Client: The target is multiubiquitin from Weeksellaceae, possibly a single domain of it.

Target sequence: MNTIDKNSDMPPLKFLIDGEEFSTTQQYITGRELKDKKNIPYSTTLYLAISRPYEDELIENDSRVNLARPDIEQFFVKKKLEYSINGKDFISYKQFITGNEIRKTGNVPDNHLIYLDNPDDWDDILIGNNDFVDLAREGKEKFISKPKEKNYIIVNGTNHFWDKEYISFEEVISLSGHIMSNPNTAFTVAFENGPLSNPEGVLTNGKSVQVKHKMIFYVTATDKS

Starting minibinder: MTLRELFIEAIKMVAYLQNGYKINPDDFTEAKLFAFALEHPEQVARFILISEYKRRKKTKEEMKEAIKIFWEEVEKFEEELKKQ

In silico complex, binder last:
Amino acid sequence: MNTIDKNSDMPPLKFLIDGEEFSTTQQYITGRELKDKKNIPYSTTLYLAISRPYEDELIENDSRVNLARPDIEQFFVKKKLEYSINGKDFISYKQFITGNEIRKTGNVPDNHLIYLDNPDDWDDILIGNNDFVDLAREGKEKFISKPKEKNYIIVNGTNHFWDKEYISFEEVISLSGHIMSNPNTAFTVAFENGPLSNPEGVLTNGKSVQVKHKMIFYVTATDKS
Amino acid sequence: MTLRELFIEAIKMVAYLQNGYKINPDDFTEAKLFAFALEHPEQVARFILISEYKRRKKTKEEMKEAIKIFWEEVEKFEEELKKQ
Repeated sequence: MNTIDKNSDMPPLKFLIDGEEFSTTQQYITGRELKDKKNIPYSTTLYLAISRPYEDELIENDSRVNLARPDIEQFFVKKKLEYSINGKDFISYKQFITGNEIRKTGNVPDNHLIYLDNPDDWDDILIGNNDFVDLAREGKEKFISKPKEKNYIIVNGTNHFWDKEYISFEEVISLSGHIMSNPNTAFTVAFENGPLSNPEGVLTNGKSVQVKHKMIFYVTATDKS
Repeated sequence: MTLRELFIEAIKMVAYLQNGYKINPDDFTEAKLFAFALEHPEQVARFILISEYKRRKKTKEEMKEAIKIFWEEVEKFEEELKKQ
């Protein structure tokens, strides 16, 4: 029902703004009217809560929202979510931001890597292009970028320069001086001093691992049993 | 919350975000969740690490151990698949 006379006869429709209950006889309400109810500045971002898996709906000042639905509409104001990239401040209205979004916003070149700068003795955390960072946590996320440097890795005690982001099982074995084509030889590749996301473990055939400066690999050749 | 529950919630959230909020990972079995983690293991590991950065619930050494256990769980799941 959407006529004026029907609105005047309806029971009050309830809705929530930041958990506070309000009532109206209007079937439709605009974002501007919602902001007026709580003296929210018109420049402030307003959302309608939507059940997972859908995203919360952005409500623009001139957008109309139908309040005559079965559920009580819950509106909320997301705070400005501050972060920095290489010391320059930025604002997000999205809870989750990707490495690609950080790269674009900060004008970070493709030949640079992005890290979350940790305040304590933690190593900086690499942020991959498709990684997600939750900005709605306490504090201000600080991102830094660094050129992809020529790293070296250590394979069976010997240093090897390695400027690729990843190294495969086959590549490590090649650097160790072994030839994989021997069908009677099985190889085990172990590593340590890797990135915080993969600090140590076993690298298996067909797999690759992310490289960190001074990452250590151990190649063992054994007879197949 | 156990480490396994932490891994499950992290995998669910990465799956949710990566699919543009268009799936409901609460409907996934643990096997389906670990199959997703097997395809994106470092991404899930980084999400776990990033998510704990500001909570300060664990020391740096506890987080290193948790990440190690995560990789062990993923590798165990992969080994079970190979037996089939």

Consultant: Every structure and binding outcome here is computed, and none is measured.

Client: Are Leu17Arg, Arg46Tyr and Glu75Lys together a gain or a loss for binding?

Consultant: A large predicted loss, so we keep the starting design. There, binder Leu17 rests against target Phe96 and Phe132, Arg46 forms a salt bridge with target Asp131, and Glu75 has no stable contact. The variant cannot be placed reliably. Putting a charge against aromatic rings and removing a salt bridge could both hurt.

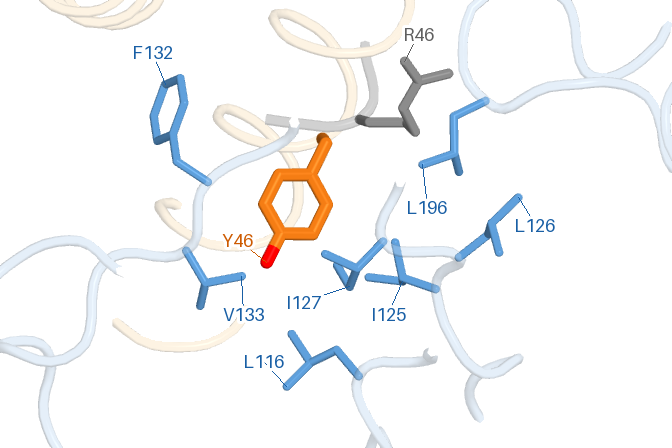
Arg46Tyr near target Ile125, Ile127 and Phe132, with the old side chain gray, the new one orange and target residues blue. Throughout, dashed lines are the polar contacts of just the one model drawn; the text follows the consensus of the predictions, so the two can differ.

Client: Do Ile23Val, Ala45Asp and Tyr53Trp leave affinity intact?

Consultant: No, predicted affinity drops sharply, again without a dependable pose. Originally, Ile23 grazes target Pro53 and Ala45 sits against target Ser197. Binder Tyr53 lies on target Leu116, Asn118 and Pro119 and hydrogen-bonds to the Asp117 backbone. The larger aspartate or tryptophan may not fit, but their effects cannot be separated.

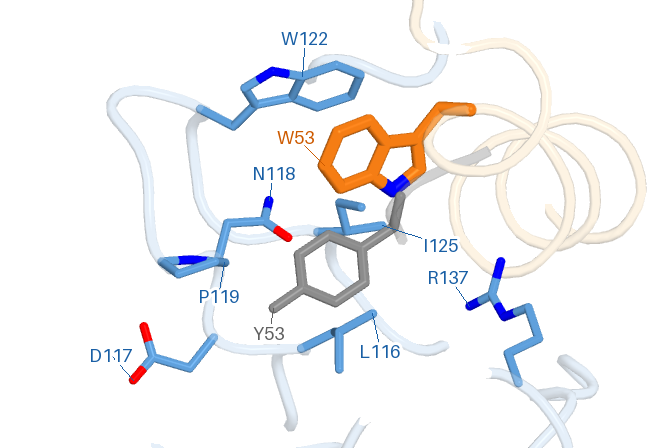
Tyr53Trp laid onto the earlier pose, near target Leu116, Asn118 and Pro119.

Client: Do Tyr21Ala, Glu42Lys and Tyr53Lys push affinity up or down?

Consultant: Far down, by prediction. Ala21 gives up the tyrosine's contact with target Glu55, and Lys53 only brushes target Leu116. Lys42 settles against target Tyr166, which the glutamate merely grazed, but that apparently cannot make up for the lost aromatic packing.

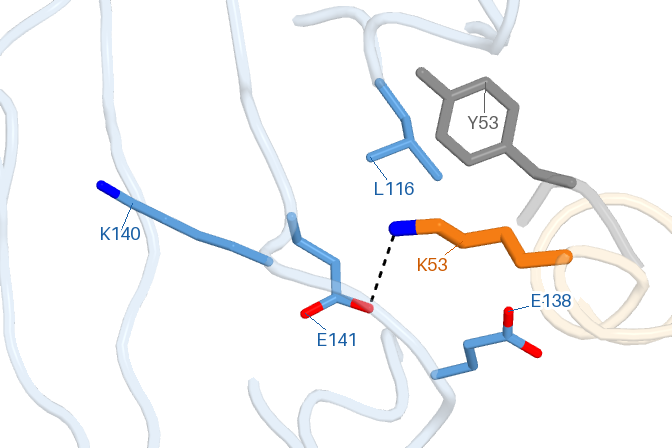
Tyr53Lys near target Leu116 and Glu141, with the old binder laid onto the new pose.

Client: Would you expect Met13Leu, Tyr53Leu, Thr59Arg and Glu78Ile to loosen the binder's hold?

Consultant: Yes, the modelled hold loosens greatly. Leu13 keeps target Phe96 and adds Tyr54, while position 59 still only skims target Trp122. Leu53 moves to target Ile125 and Leu196, losing the tyrosine's hydrogen bond, and Ile78 forfeits a salt bridge with target Lys207. Those polar losses may contribute.

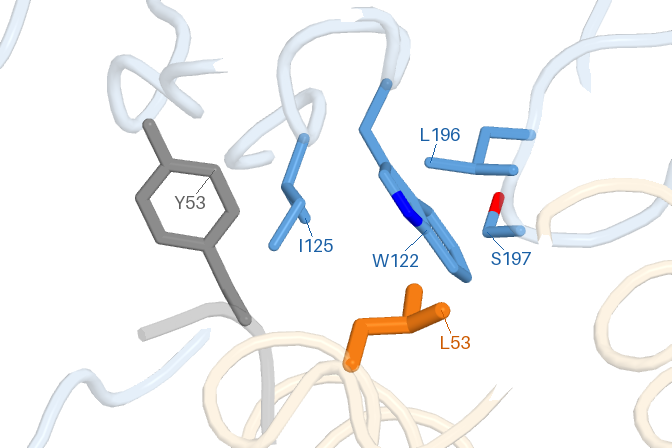
Tyr53Leu near target Ile125 and Leu196, with the old binder laid onto the new pose.

Client: Would Tyr53Arg alone bind more weakly or more strongly than the best design so far?

Consultant: More strongly, the prediction says, so we carry it forward. The binder shifts, and Arg53 lies against target Leu116 and Trp122, hydrogen-bonds to Asn118 and forms a salt bridge with Glu141. Its long chain and branched, charged tip seem to serve both greasy and polar neighbors. Lysine made no such bonds, although it came with other mutations.

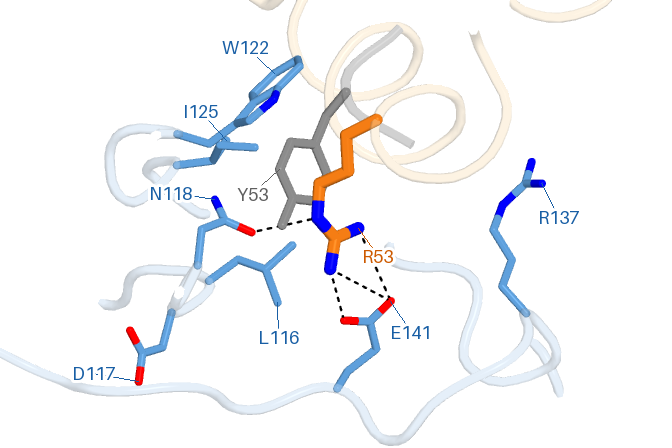
Tyr53Arg among target Leu116, Asn118, Trp122 and Glu141.

Client: Is it a worse binder after Tyr21Trp, Ile23Val, Arg46Val and Phe47Gln?

Consultant: Yes, it is predicted to bind worse, so the Arg53 design stays. Neither Trp21 nor Val23 holds a contact. Val46 still touches target Asp131 but cannot pair with its charge. Gln47 trades packing on target Phe96 and Phe132 for a hydrogen bond to the Phe132 backbone, plausibly a poor exchange on an aromatic patch.

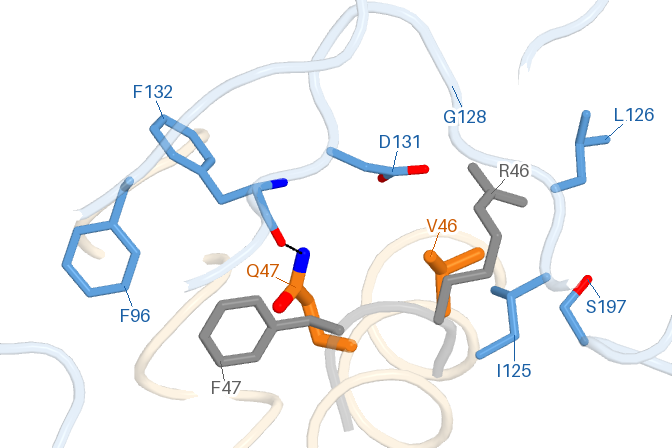
Arg46Val and Phe47Gln near target Phe96, Asp131 and Phe132.

Client: Are Asp26Glu, Glu42Trp and Lys68Val a gain or a loss?

Consultant: Neither, in the prediction, and they are not kept. Position 26 makes no stable contact either way. Glu42 hydrogen-bonds to target Leu196 and Ser197, whereas Trp42 spreads over Tyr166, Ser197, Asn198, Val209 and Gln210. Val68 stays against target Pro199 and Glu200 but loses the salt bridge. Added packing may offset the lost polar bonds.

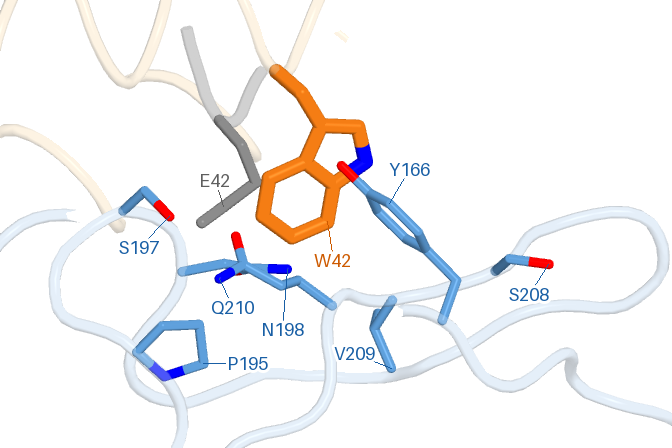
Glu42Trp beside target Tyr166, Ser197, Val209 and Gln210.

Client: Does affinity survive Lys22Asn, Pro41Leu, Arg46Leu and Ile50Phe?

Consultant: No, computed affinity falls steeply. Positions 22 and 41 have at most glancing contacts. Leu46 touches target Asp131 without the salt bridge, and Phe50 meets the same target residues as isoleucine: Leu116, Ile125, Ile127 and Val133. The pose shifts, perhaps to accommodate the ring, though the missing charge is also suspect.

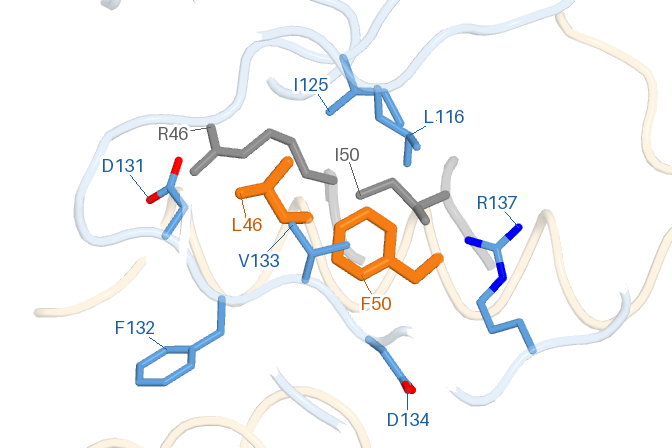
Ile50Phe and Arg46Leu near target Leu116, Ile125 and Asp131.

Client: Which way do Glu42Asp, Leu49Val, Ala66Ile and Ile67Met move affinity?

Consultant: Up, by prediction, making this the best design so far. Asp42 leaves the target's Pro195 to Ser197 stretch for Tyr166. Val49 keeps target Ile125 and Leu196 while exchanging Trp122 for Ser197. Met67 also packs against Ser197, where isoleucine only grazed Leu196, and Ile66 makes no stable contact. Binder Arg46 gains a hydrogen bond to target Gln210. The shifted binder may sit more snugly, but no single mutation can take the credit.

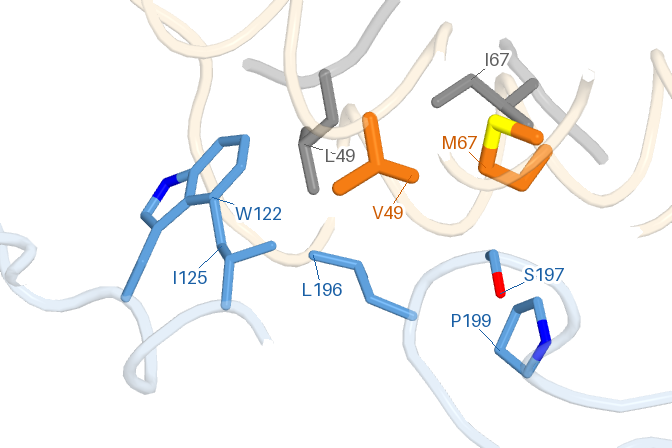
Leu49Val and Ile67Met near target Ile125, Leu196 and Ser197.

Client: Would Ala45Gly loosen the hold?

Consultant: No, the predicted hold is about unchanged, and alanine stays. Its methyl group rests on target Ser197, which glycine hardly reaches, so that contact seems to contribute little.

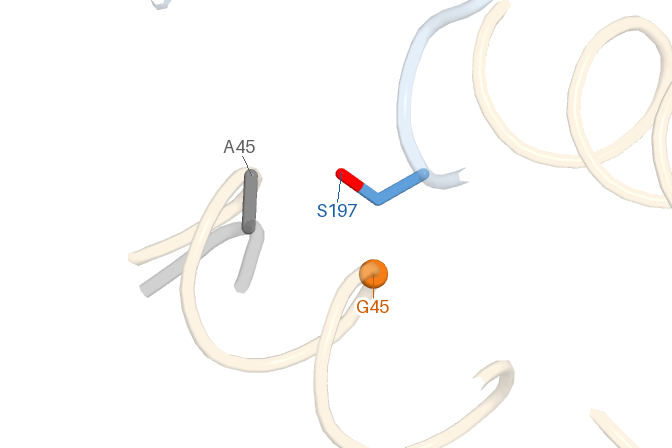
Ala45Gly beside target Ser197.

Client: With Tyr21Gly, Ala45Ser and Lys58Phe, is binding weaker or stronger?

Consultant: Roughly equal in the model, so none is adopted. Position 21 swaps a faint touch on target Phe96 for one on Tyr54, and Ser45 fits against target Ser197 as alanine does. Phe58 lacks the backbone hydrogen bond that Lys58 makes to target Trp122, apparently at little cost.

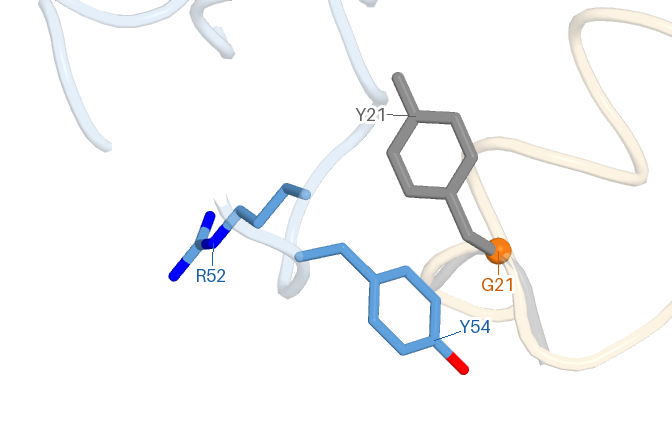
Tyr21Gly near target Arg52 and Tyr54, with the old binder laid onto the new pose.

Client: Do Ile23Val, Ile50Thr and Ser51Arg make it a worse binder?

Consultant: No, it is predicted to bind better, and all three go forward. Position 23 still has no stable contact. Thr50 sits against target Leu116 and Ile125, where isoleucine met Ile127 and Val133. Ser51 held no contact, but Arg51 forms salt bridges with target Glu60 and Asp134, despite the like charge of target Arg137 nearby. Reaching those acids is a plausible source of the gain, though this trial does not isolate it.

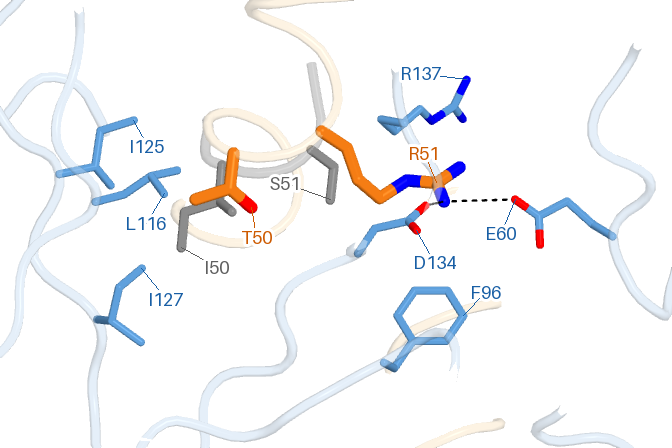
Ile50Thr and Ser51Arg near target Glu60, Leu116, Ile125 and Asp134.

Client: Do Tyr16Phe, Ala45Leu, Phe47Gly and Lys60Arg add up to a gain or a loss?

Consultant: A heavy predicted loss, with no trustworthy pose. In the best design so far, Tyr16 touches target Asn61, Ala45 meets target Ser197, and Phe47 covers target Phe96 and Phe132. Binder Lys60 engages target Asp121, Trp122 and Asp123. Removing the ring at 47 or crowding 45 looks more disruptive than the two conservative swaps, but that is an inference.

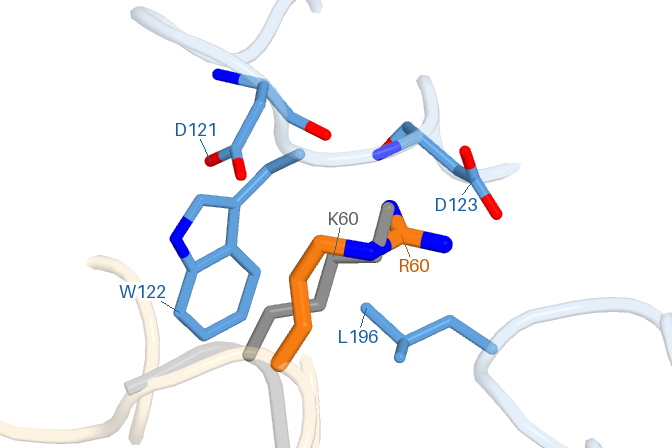
Lys60Arg laid onto the earlier pose, near target Asp121, Trp122 and Asp123.

Client: Does Ala45Lys alone leave affinity intact?

Consultant: No, predicted affinity drops a long way. Lysine still contacts target Ser197, but binder Trp71 loses its hydrogen bond to that residue's backbone. Room is probably tight here: glycine and serine are tolerated, while aspartate and leucine both appear in much poorer variants.

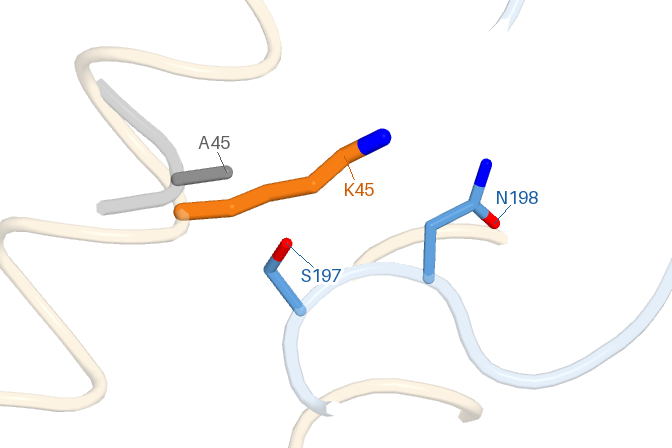
Ala45Lys beside target Ser197 and Asn198.

Client: Do Leu17Val, Phe47Met and Arg51Asn send affinity up or down?

Consultant: Sharply down, according to the model. Val17 keeps target Phe96 and Phe132, but Met47 retains only Phe132. Asn51 hydrogen-bonds to target Arg137 in place of the salt bridges with Glu60 and Asp134, and the binder shifts. Thinner aromatic coverage and lost charge pairing may both matter.

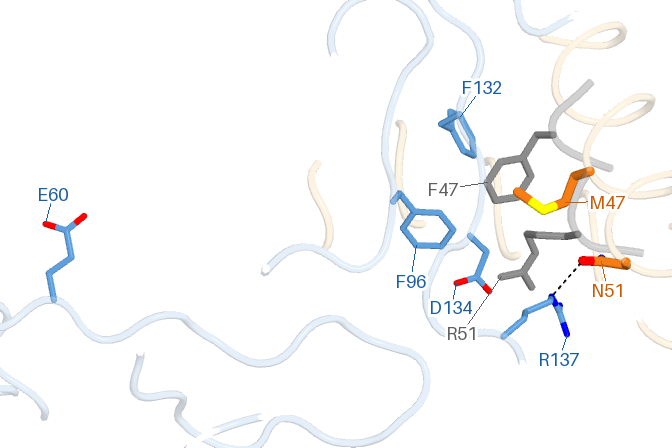
Arg51Asn and Phe47Met near target Glu60, Phe96, Phe132 and Asp134.

Client: Would Lys32Glu, Asp42Glu, Arg51Ser and Arg53Tyr loosen the hold?

Consultant: Yes, the expected hold is looser. Binder position 32 has no stable contact, and 42 stays against target Tyr166. Ser51 loses its contacts altogether. Tyr53 packs against target Asn118, Pro119 and Trp122 but has no salt bridge with Glu141. This fits the idea that the arginines help by pairing with the target's acids.

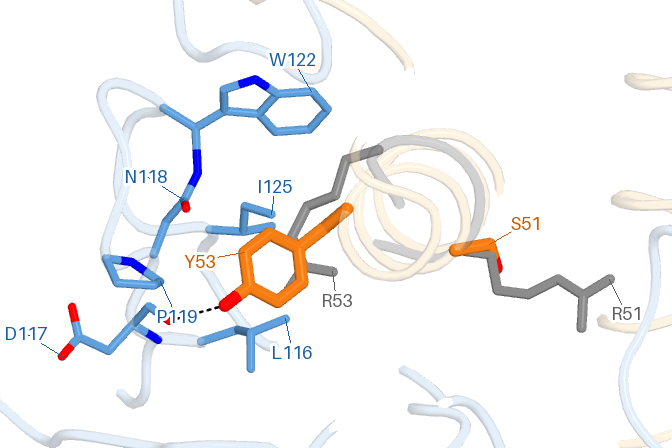
Arg53Tyr and Arg51Ser near target Asn118, Pro119 and Trp122, with the old binder laid onto the new pose.

Client: Would Tyr16Lys bind more weakly or more strongly than the best design so far?

Consultant: Much more weakly, by prediction, and the variant has no reliable placement. Tyr16 only packs against target Asn61, which does not explain so large an effect. The ring might also support the binder's first helix, or lysine might be repelled by target Arg32.

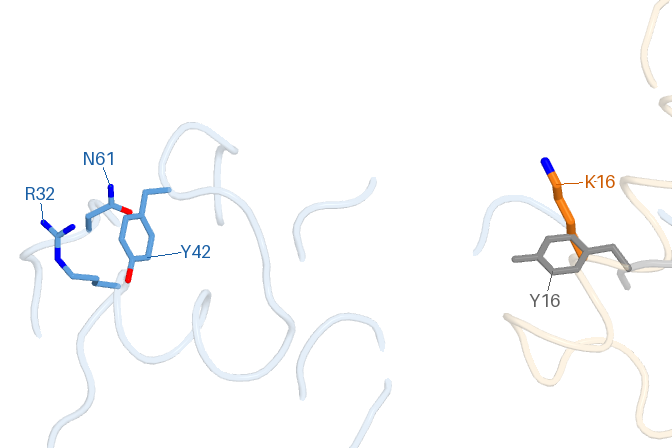
Tyr16Lys near target Arg32, Tyr42 and Asn61.

Client: Is the binder worse after Lys64Arg?

Consultant: No, predicted binding is about the same, so lysine stays. It lies against target Leu196 and Pro199, while arginine keeps only Pro199. Neither forms a salt bridge, so either long chain apparently serves.

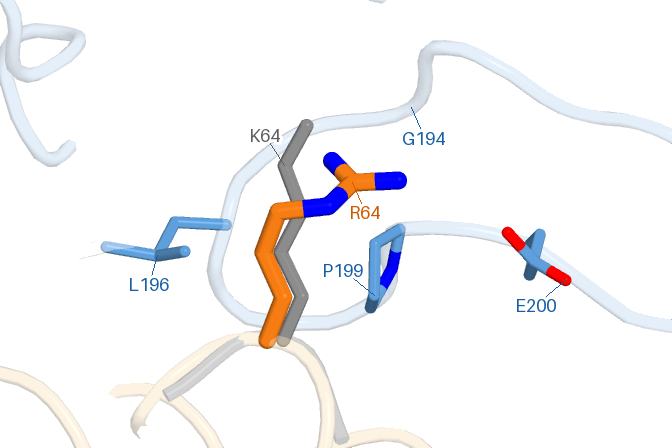
Lys64Arg near target Leu196 and Pro199.

Client: Which design comes out best overall?

Consultant: The one carrying Ile23Val, Glu42Asp, Leu49Val, Ile50Thr, Ser51Arg, Tyr53Arg, Ala66Ile and Ile67Met. It is predicted to bind far better than the start, with a confidently modelled interface.

Final sequence: MTLRELFIEAIKMVAYLQNGYKVNPDDFTEAKLFAFALEHPDQVARFIVTRERKRRKKTKEEMKEIMKIFWEEVEKFEEELKKQ

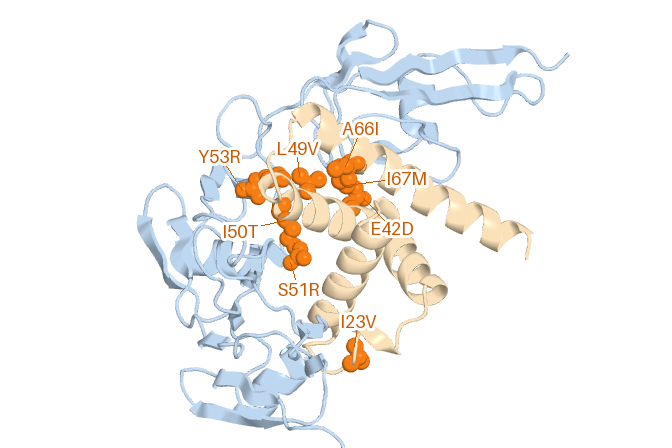
The final complex, with the target pale blue, the binder pale orange and side chains that differ from the start as orange spheres.

Client: What does this target want from a binder?

Consultant: The predictions favor a third helix that combines close packing with positive charges aimed at the target's acids. Arginine at binder position 53, facing target Glu141, has the clearest support because it helps on its own. Arg51, facing target Glu60 and Asp134, and Arg46, facing target Asp131, are supported only by combined mutations.

They also favor Leu17 and Phe47 over target Phe96 and Phe132, and modest side chains such as Val49 and Thr50 against target Ile125. Position 45 should stay small beside target Ser197, and Tyr16 is worth keeping. The fourth helix adds Met67 and Trp71 around target Ser197, and Lys60 against target Trp122 and Asp123. Positions 42 and 64 appear more forgiving.

The clearest changes to avoid are lysine at 16 or 45, each a large predicted loss by itself. With less certainty, the predictions also disfavor removing the ring at 47, enlarging 50, or stripping the positive charge from 46, 51 or 53.